How does an antibody grip a surface crowded with charges of both signs? This site on a bacterial glutaredoxin, a helix and nearby loops, mixes lysines, arginines and glutamates with little nonpolar surface, and a binder must compete with water for its polar groups.

Target sequence: MLKIEIYTKKTCPYCHQAKDFLNKKGVAFQEISIDNSKIKRQEMIERAGSKTVPQIFINDKPIGGYDDLLSLDNQKKLNTFGL

Starting antibody Fv: VH: EVQLVESGGGLVQPGGSLRLSCAASGFTFSNSEMNWVRQAPGKGLEWVGEILDKIDSYTTHYAESVKGRFTISRDDSKNSLYLQMNSLKTEDTAVYYCARFIFYKFGSPNPKDWQSPWGQGTTVTVSS VL: DIVMTQTPLSLSVTPGQPASISCKSSQSLVTYFGRIRLNWVLQKPGQSPQRLIYEASKRDSGVPDRFSGSGSGTDFTLKISRVEAEDVGVYYCMQLYDDPTFGQGTKLEIK

In silico complex, binder last:
Amino acid sequence: MLKIEIYTKKTCPYCHQAKDFLNKKGVAFQEISIDNSKIKRQEMIERAGSKTVPQIFINDKPIGGYDDLLSLDNQKKLNTFGL
Amino acid sequence: EVQLVESGGGLVQPGGSLRLSCAASGFTFSNSEMNWVRQAPGKGLEWVGEILDKIDSYTTHYAESVKGRFTISRDDSKNSLYLQMNSLKTEDTAVYYCARFIFYKFGSPNPKDWQSPWGQGTTVTVSS
Amino acid sequence: DIVMTQTPLSLSVTPGQPASISCKSSQSLVTYFGRIRLNWVLQKPGQSPQRLIYEASKRDSGVPDRFSGSGSGTDFTLKISRVEAEDVGVYYCMQLYDDPTFGQGTKLEIK
Repeated sequence: MLKIEIYTKKTCPYCHQAKDFLNKKGVAFQEISIDNSKIKRQEMIERAGSKTVPQIFINDKPIGGYDDLLSLDNQKKLNTFGL
Repeated sequence: EVQLVESGGGLVQPGGSLRLSCAASGFTFSNSEMNWVRQAPGKGLEWVGEILDKIDSYTTHYAESVKGRFTISRDDSKNSLYLQMNSLKTEDTAVYYCARFIFYKFGSPNPKDWQSPWGQGTTVTVSS
Repeated sequence: DIVMTQTPLSLSVTPGQPASISCKSSQSLVTYFGRIRLNWVLQKPGQSPQRLIYEASKRDSGVPDRFSGSGSGTDFTLKISRVEAEDVGVYYCMQLYDDPTFGQGTKLEIK
């Protein structure tokens, strides 16, 4: 029931790290590549308020990027999003 | 004051080349996606292409009518946008505008970063 | 490419009278989150274009309230409730959903 989406580019080290983090948590996620889709890039920007990747959403709530995901984990607040 | 100023237009023969410049001031150029638009004499507006900012690796997109002949570039240290036009045709005769199209009106602290300016245009004439 | 079709292409209006301009797109301009990627641009005689309306219905700063935009999906309208002499020029609808494209323009003249 946990819905996780991550917007990525191929040339994005933090995207790789974010996906590795989620894989280590054992959770499924949907990867949304913006490399060849102007529409998906614009969708990310509208949804996140940011042009940068990665952008992570848990149950449609914006988490931010990899640094924000790590910050929530370090504060032991990821379980408030169902992780 | 937010401003875009084009230069470099002129008369050129078919098959020739020309390089246009656009000088930007009054807004954060390095965070802006920039566009070229042209207008043939007595005709409507036609989008030529765009260049994204550094976050998107300065990716460019072009209208089909100019693909392979025109190249958009930028120099963020000079707040400048460029259009290199090669293999020019008489159909390329137009006033060329640089323009900033704003898609996203979120979170910017600078109100000038929400403006969508157009330059005054520079005229390119391709004629024998 | 998304084709933008404007009607009429020319309008001649007595000062104080209303004007209405239609714009139709070949596909929906509504994003996944409901934003409308349609702008109206005015080019006054001898001037460069300027944004008038964004997101189909939102007036740009300094645009008089006699200008109003409406529509969603593929059908859009720009209305001027009372045309003034300074409103003369060519009006373009412009989509920003994908690579930008413009309507053919509507020339507004005073009678």

All structures are computed, and every verdict on binding comes from a predicted score for the interface, not a measurement. Numbering runs sequentially along each chain. HC and LC mark the binder's heavy and light chains, and the template is the best design so far.

## HC position 31

HC Asn31 makes a backbone hydrogen bond to target Lys51. What does HC Asn31Lys do?

The design scores level with the template, which stays. The lysine cannot be placed reliably, so its contacts offer no explanation.

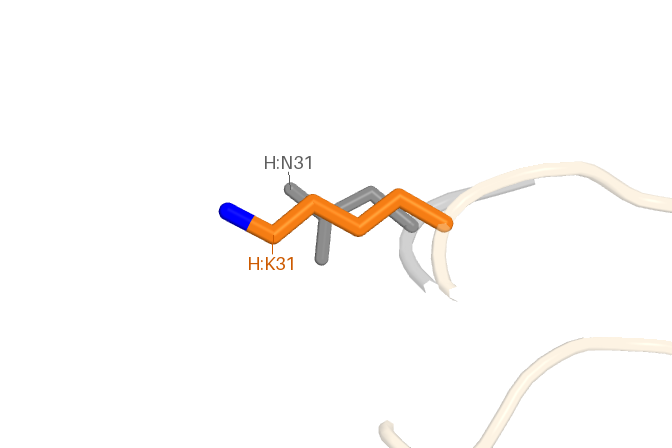
HC Asn31Lys is shown with the old side chain gray and the new one orange; target residues, blue in close-ups, are too distant to appear here. These views use one predicted model apiece and draw its polar contacts as dashes; the text counts only contacts that most of the models share.

## HC position 107

HC Gly107 has no lasting target contact. How does HC Gly107Leu fare?

The modelled interface improves, and this design becomes the template. The leucine rests against target Lys51, while LC Tyr32 gains contact with target Glu43. Leucine probably helps by covering the lysine's hydrocarbon stem.

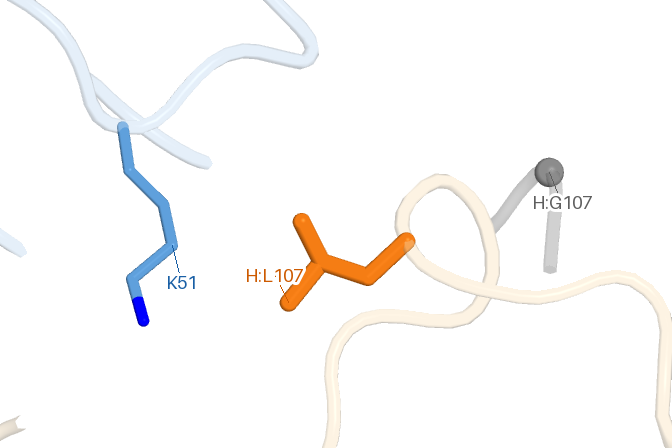
HC Gly107Leu appears beside target Lys51, with the old binder laid onto the new pose.

## LC position 33

In the template, LC Phe33 lies against target Arg47. What follows from LC Phe33Met?

This design is expected to be a stronger binder and is carried forward. Methionine touches both Glu46 and Arg47 of the target, perhaps because a flexible chain fits them better than a rigid ring.

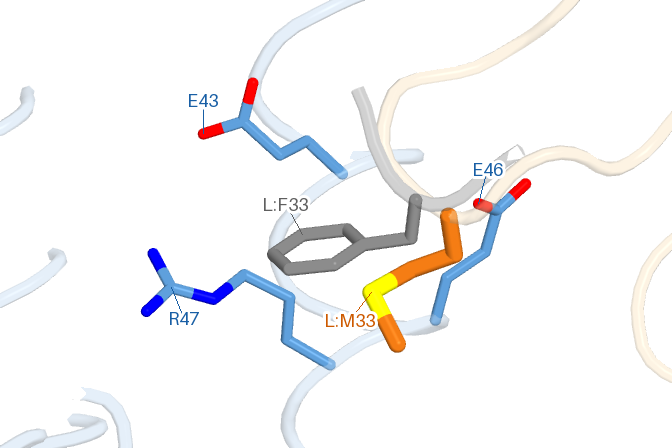
LC Phe33Met is shown with target Glu43, Glu46 and Arg47.

## Glutamine at HC 55

HC Ile55 touches target Lys51 and Thr52 and makes a backbone hydrogen bond to target Lys9. How does HC Ile55Gln compare?

It scores below the template and is dropped. Those contacts persist, and HC Tyr104 even gains a hydrogen bond to target Glu46, so the contacts do not explain the result. Partly burying a polar amide may be costly.

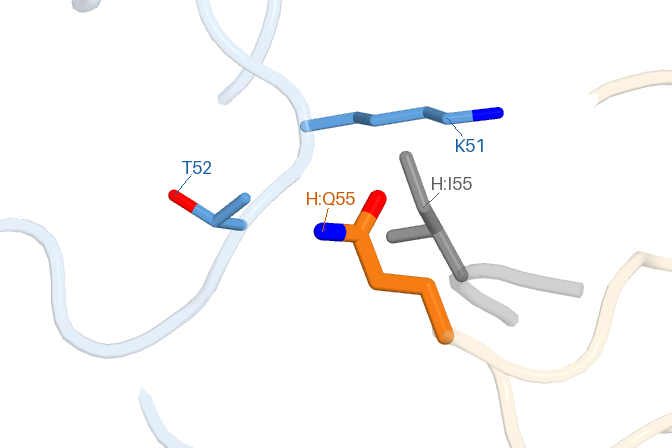
HC Ile55Gln is shown with target Lys51 and Thr52.

## HC position 106

HC Phe106 covers target Ile45 and Gly49. What happens with HC Phe106Leu?

The modelled interface deteriorates, so phenylalanine stays. The new leucine only grazes target Glu46. HC Leu107 picks up target Ile45, but apparently cannot make up for the broad ring.

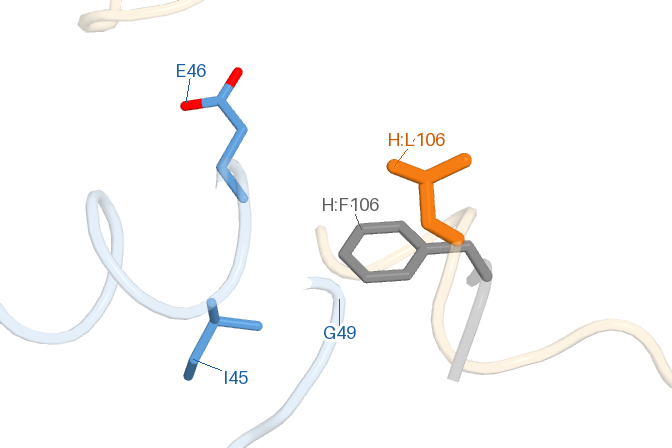
HC Phe106Leu is shown with target Ile45, Glu46 and Gly49.

## LC positions 33 and 35

LC Met33 touches target Glu46 and Arg47, and LC Arg35 also meets that glutamate. What comes of pairing LC Met33Ala with LC Arg35Tyr?

The score hardly moves, and the template stands. Both new residues touch target Glu46, alanine adding a backbone hydrogen bond but losing target Arg47. Among other shifts, the glutamate loses its salt bridge to LC Arg37 and gains a hydrogen bond from HC Tyr104. Gains and losses may cancel.

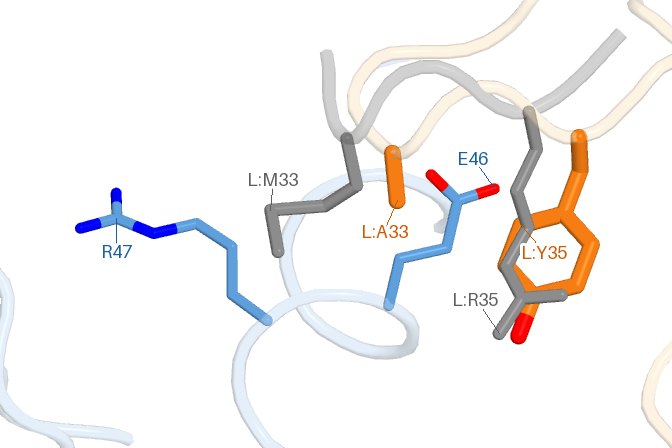
LC Met33Ala and LC Arg35Tyr are shown with target Glu46 and Arg47.

## HC 33 and LC 32

HC Glu33 forms a salt bridge with target Arg41, while LC Tyr32 lies along target Glu43 and Arg47. What do HC Glu33Arg and LC Tyr32Thr do together?

The design scores far below the template and is discarded. Neither new residue has a dependable modelled position. Repulsion between arginines and loss of the ring are both plausible causes, but their effects cannot be separated.

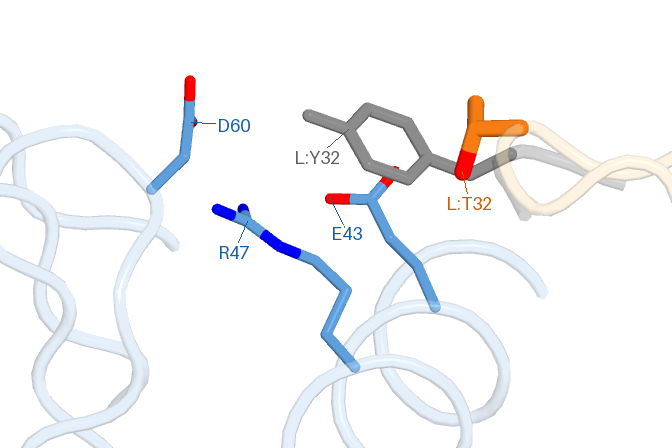
LC Tyr32Thr appears with target Glu43, Arg47 and Asp60, the variant laid onto the earlier design's pose.

## HC position 56

HC Asp56 forms salt bridges with target Lys9 and Arg41. What is the effect of HC Asp56Trp?

A far weaker binder is expected, so aspartate remains. Tryptophan spreads over target Ile34, Arg41, Met44, Ile45 and Lys51, but the salt bridges vanish. Charge pairing seems to matter more here than broad contact.

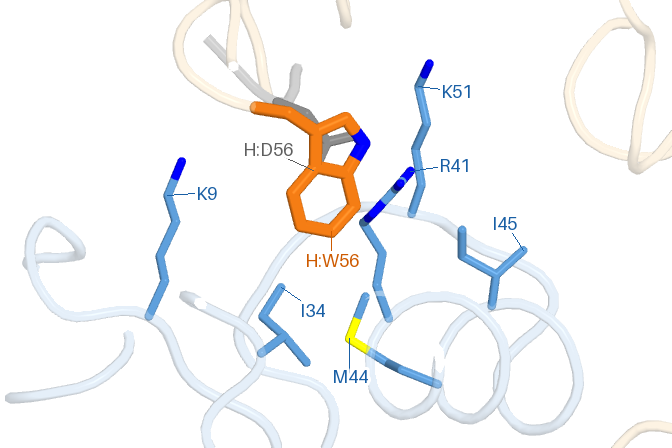
HC Asp56Trp is shown with target Lys9, Ile34, Arg41, Met44, Ile45 and Lys51.

## HC positions 105 and 116

Neither HC Lys105 nor HC Ser116 consistently touches the target. How do HC Lys105Pro and HC Ser116Asp fare together?

The design roughly ties with the template and is not adopted. Neither new residue engages the target steadily, which may explain the tolerance despite some shifted contacts elsewhere.

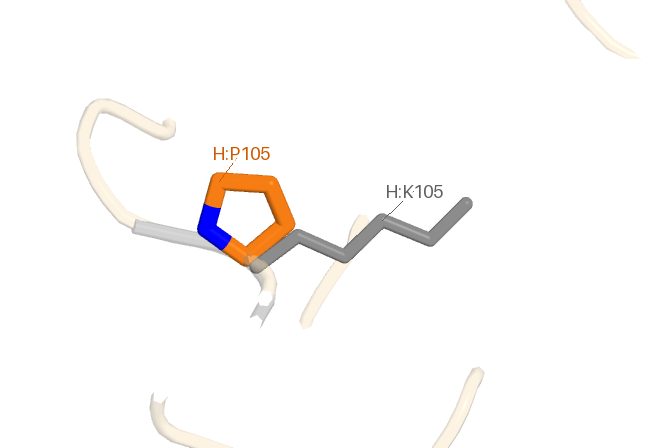
HC Lys105Pro is shown with no target residue near enough to draw.

## Phenylalanine at HC 104

HC Tyr104 sits against target Gln42 and Ile45. What does removing its hydroxyl through HC Tyr104Phe do?

Predicted binding is about the same, and tyrosine stays. Phenylalanine keeps both contacts and adds target Glu46, whose salt bridge passes from LC Arg37 to LC Arg35. The ring appears to matter more than the hydroxyl.

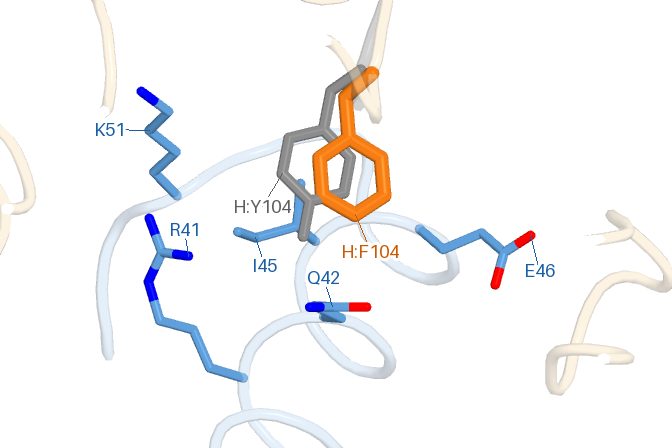
HC Tyr104Phe is shown with target Arg41, Gln42, Ile45, Glu46 and Lys51.

## Valine at HC 55

HC Ile55 still meets target Lys9, Lys51 and Thr52. What if HC Ile55Val shortens it?

The design scores on a par with the template, which is retained. Valine keeps only the contact with target Lys51, suggesting that a branched, nonpolar side chain against this lysine is sufficient.

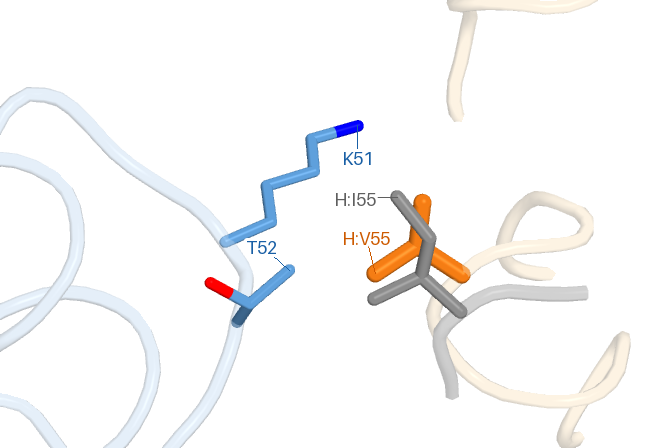
HC Ile55Val is shown with target Lys51 and Thr52.

## Asparagine at HC 55

How does HC Ile55Asn fare in place of the isoleucine touching target Lys51 and Thr52?

It is expected to be a weaker binder and is set aside. The backbone hydrogen bond to target Lys9 survives, but both packing contacts disappear. A short polar amide probably suits the lysine's stem poorly.

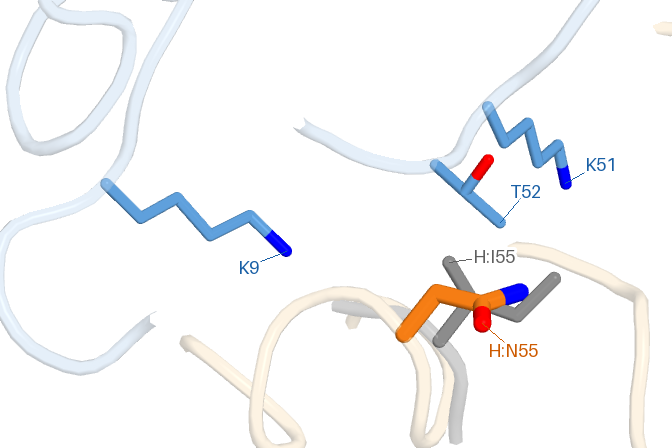
HC Ile55Asn is shown with target Lys9, Lys51 and Thr52.

## HC 107 and LC 99

HC Leu107 leans on target Lys51, and LC Asp99 forms a salt bridge with target Lys38. What follows from HC Leu107Thr plus LC Asp99Val?

The modelled interface deteriorates, and neither replacement is kept. Threonine finds no stable partner, valine merely brushes target Lys38, and HC Phe106 loses target Ile45 and Gly49. Lost packing, lost charge pairing or both could be responsible.

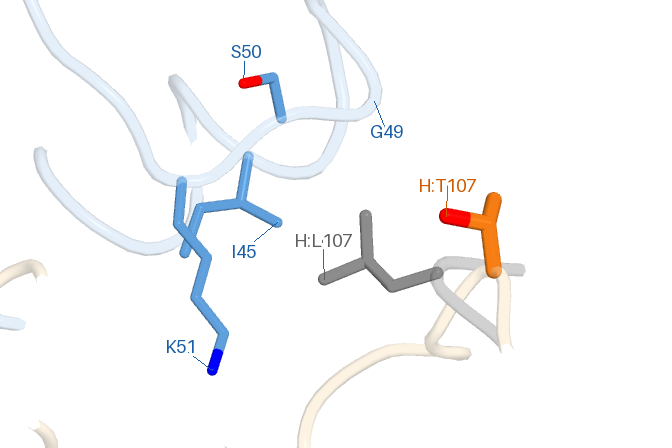
HC Leu107Thr is shown with target Ile45, Gly49, Ser50 and Lys51.

## Lysine at HC 104

HC Tyr104 contacts target Gln42 and Ile45. How does HC Tyr104Lys compare?

It scores far below the template, which stays. Lysine reaches target Glu46 and hydrogen-bonds to its backbone, but abandons both former contacts. Since phenylalanine is tolerated, the likely cost is trading aromatic packing for a charge.

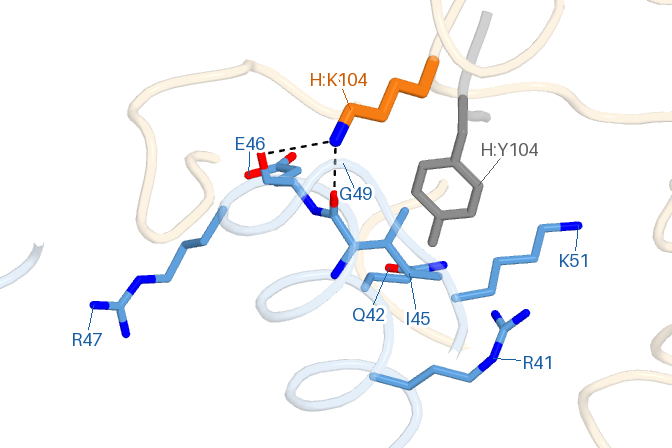
HC Tyr104Lys is shown with target residues including Gln42, Ile45 and Glu46.

## Serine at HC 55

What happens when HC Ile55Ser puts a small hydroxyl-bearing residue where isoleucine meets target Lys51 and Thr52?

Predicted binding weakens, so isoleucine remains. Serine holds only the backbone hydrogen bond to target Lys9, although HC His61 gains contact with target Lys38. Every polar replacement tried here scores below the template, pointing to a preference for nonpolar side chains.

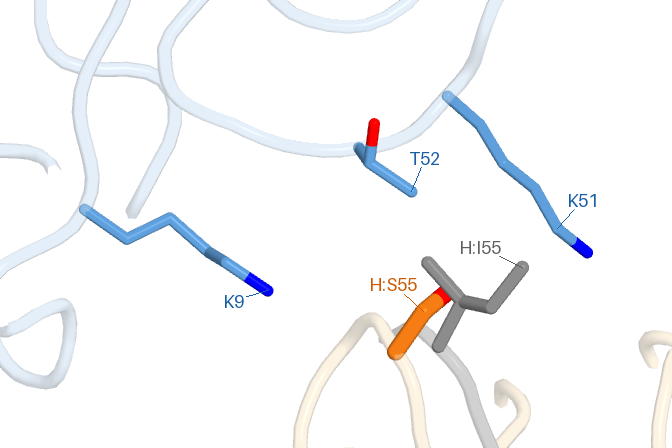
HC Ile55Ser is shown with target Lys9, Lys51 and Thr52.

## HC positions 52 and 103

HC Leu52 rests on target Arg41, and HC Phe103 just skims target Gln42. What do HC Leu52Tyr and HC Phe103Leu do together?

The design scores above the template and replaces it. Both positions keep their contacts, and HC His61 gains one with target Lys38. Tyrosine may suit arginine's flat charged group, but the contacts explain little, and neither replacement can be credited alone.

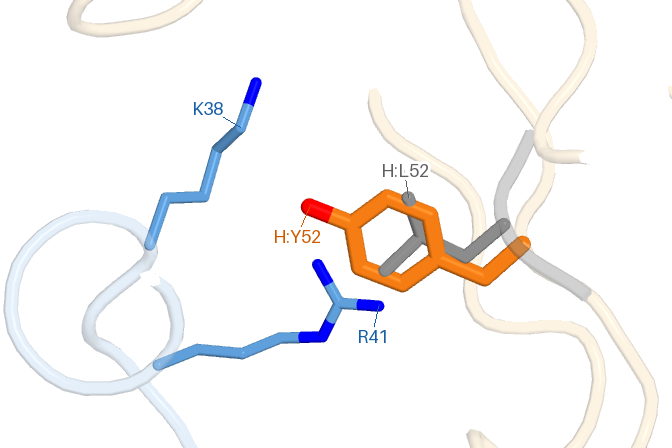
HC Leu52Tyr is shown with target Lys38 and Arg41.

## What the predictions favor

The best design carries HC Gly107Leu, LC Phe33Met, HC Leu52Tyr and HC Phe103Leu. It scores far above the start, with moderate confidence in its predicted interface.

Its sequence: VH: EVQLVESGGGLVQPGGSLRLSCAASGFTFSNSEMNWVRQAPGKGLEWVGEIYDKIDSYTTHYAESVKGRFTISRDDSKNSLYLQMNSLKTEDTAVYYCARFILYKFLSPNPKDWQSPWGQGTTVTVSS VL: DIVMTQTPLSLSVTPGQPASISCKSSQSLVTYMGRIRLNWVLQKPGQSPQRLIYEASKRDSGVPDRFSGSGSGTDFTLKISRVEAEDVGVYYCMQLYDDPTFGQGTKLEIK

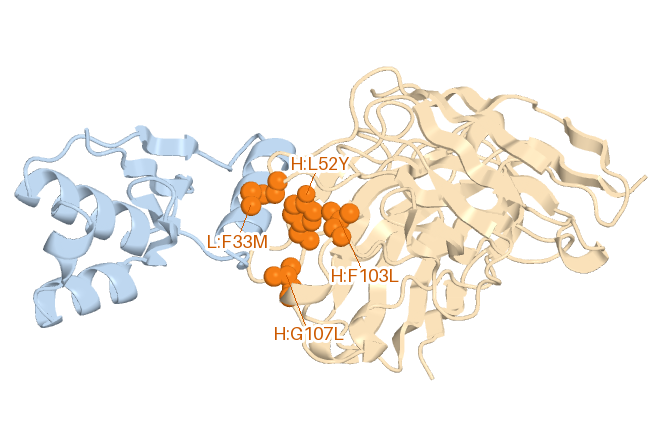
The whole final complex shows the target pale blue, the binder pale orange and the side chains that differ from the start as orange spheres.

The predictions favor acidic side chains facing the target's positive charges, most clearly HC Asp56 against target Lys9 and Arg41. In the best design, HC Glu33 also pairs with target Arg41, HC Asp53 with target Lys51, and HC Glu50 and LC Asp99 with target Lys38. LC Arg37 supplies the opposite charge for target Glu46.

Around these pairs, the models favor aromatic rings at HC 104 and 106 over target Ile45, and nonpolar side chains beside target Lys51: isoleucine or valine at HC 55 and leucine at HC 107. Methionine is preferred to phenylalanine at LC 33, and HC Tyr52 and HC Leu103 are favored as a pair. The changes to avoid are trading the HC 56 salt bridges for bulk, removing the rings over target Ile45 and making HC 55 polar.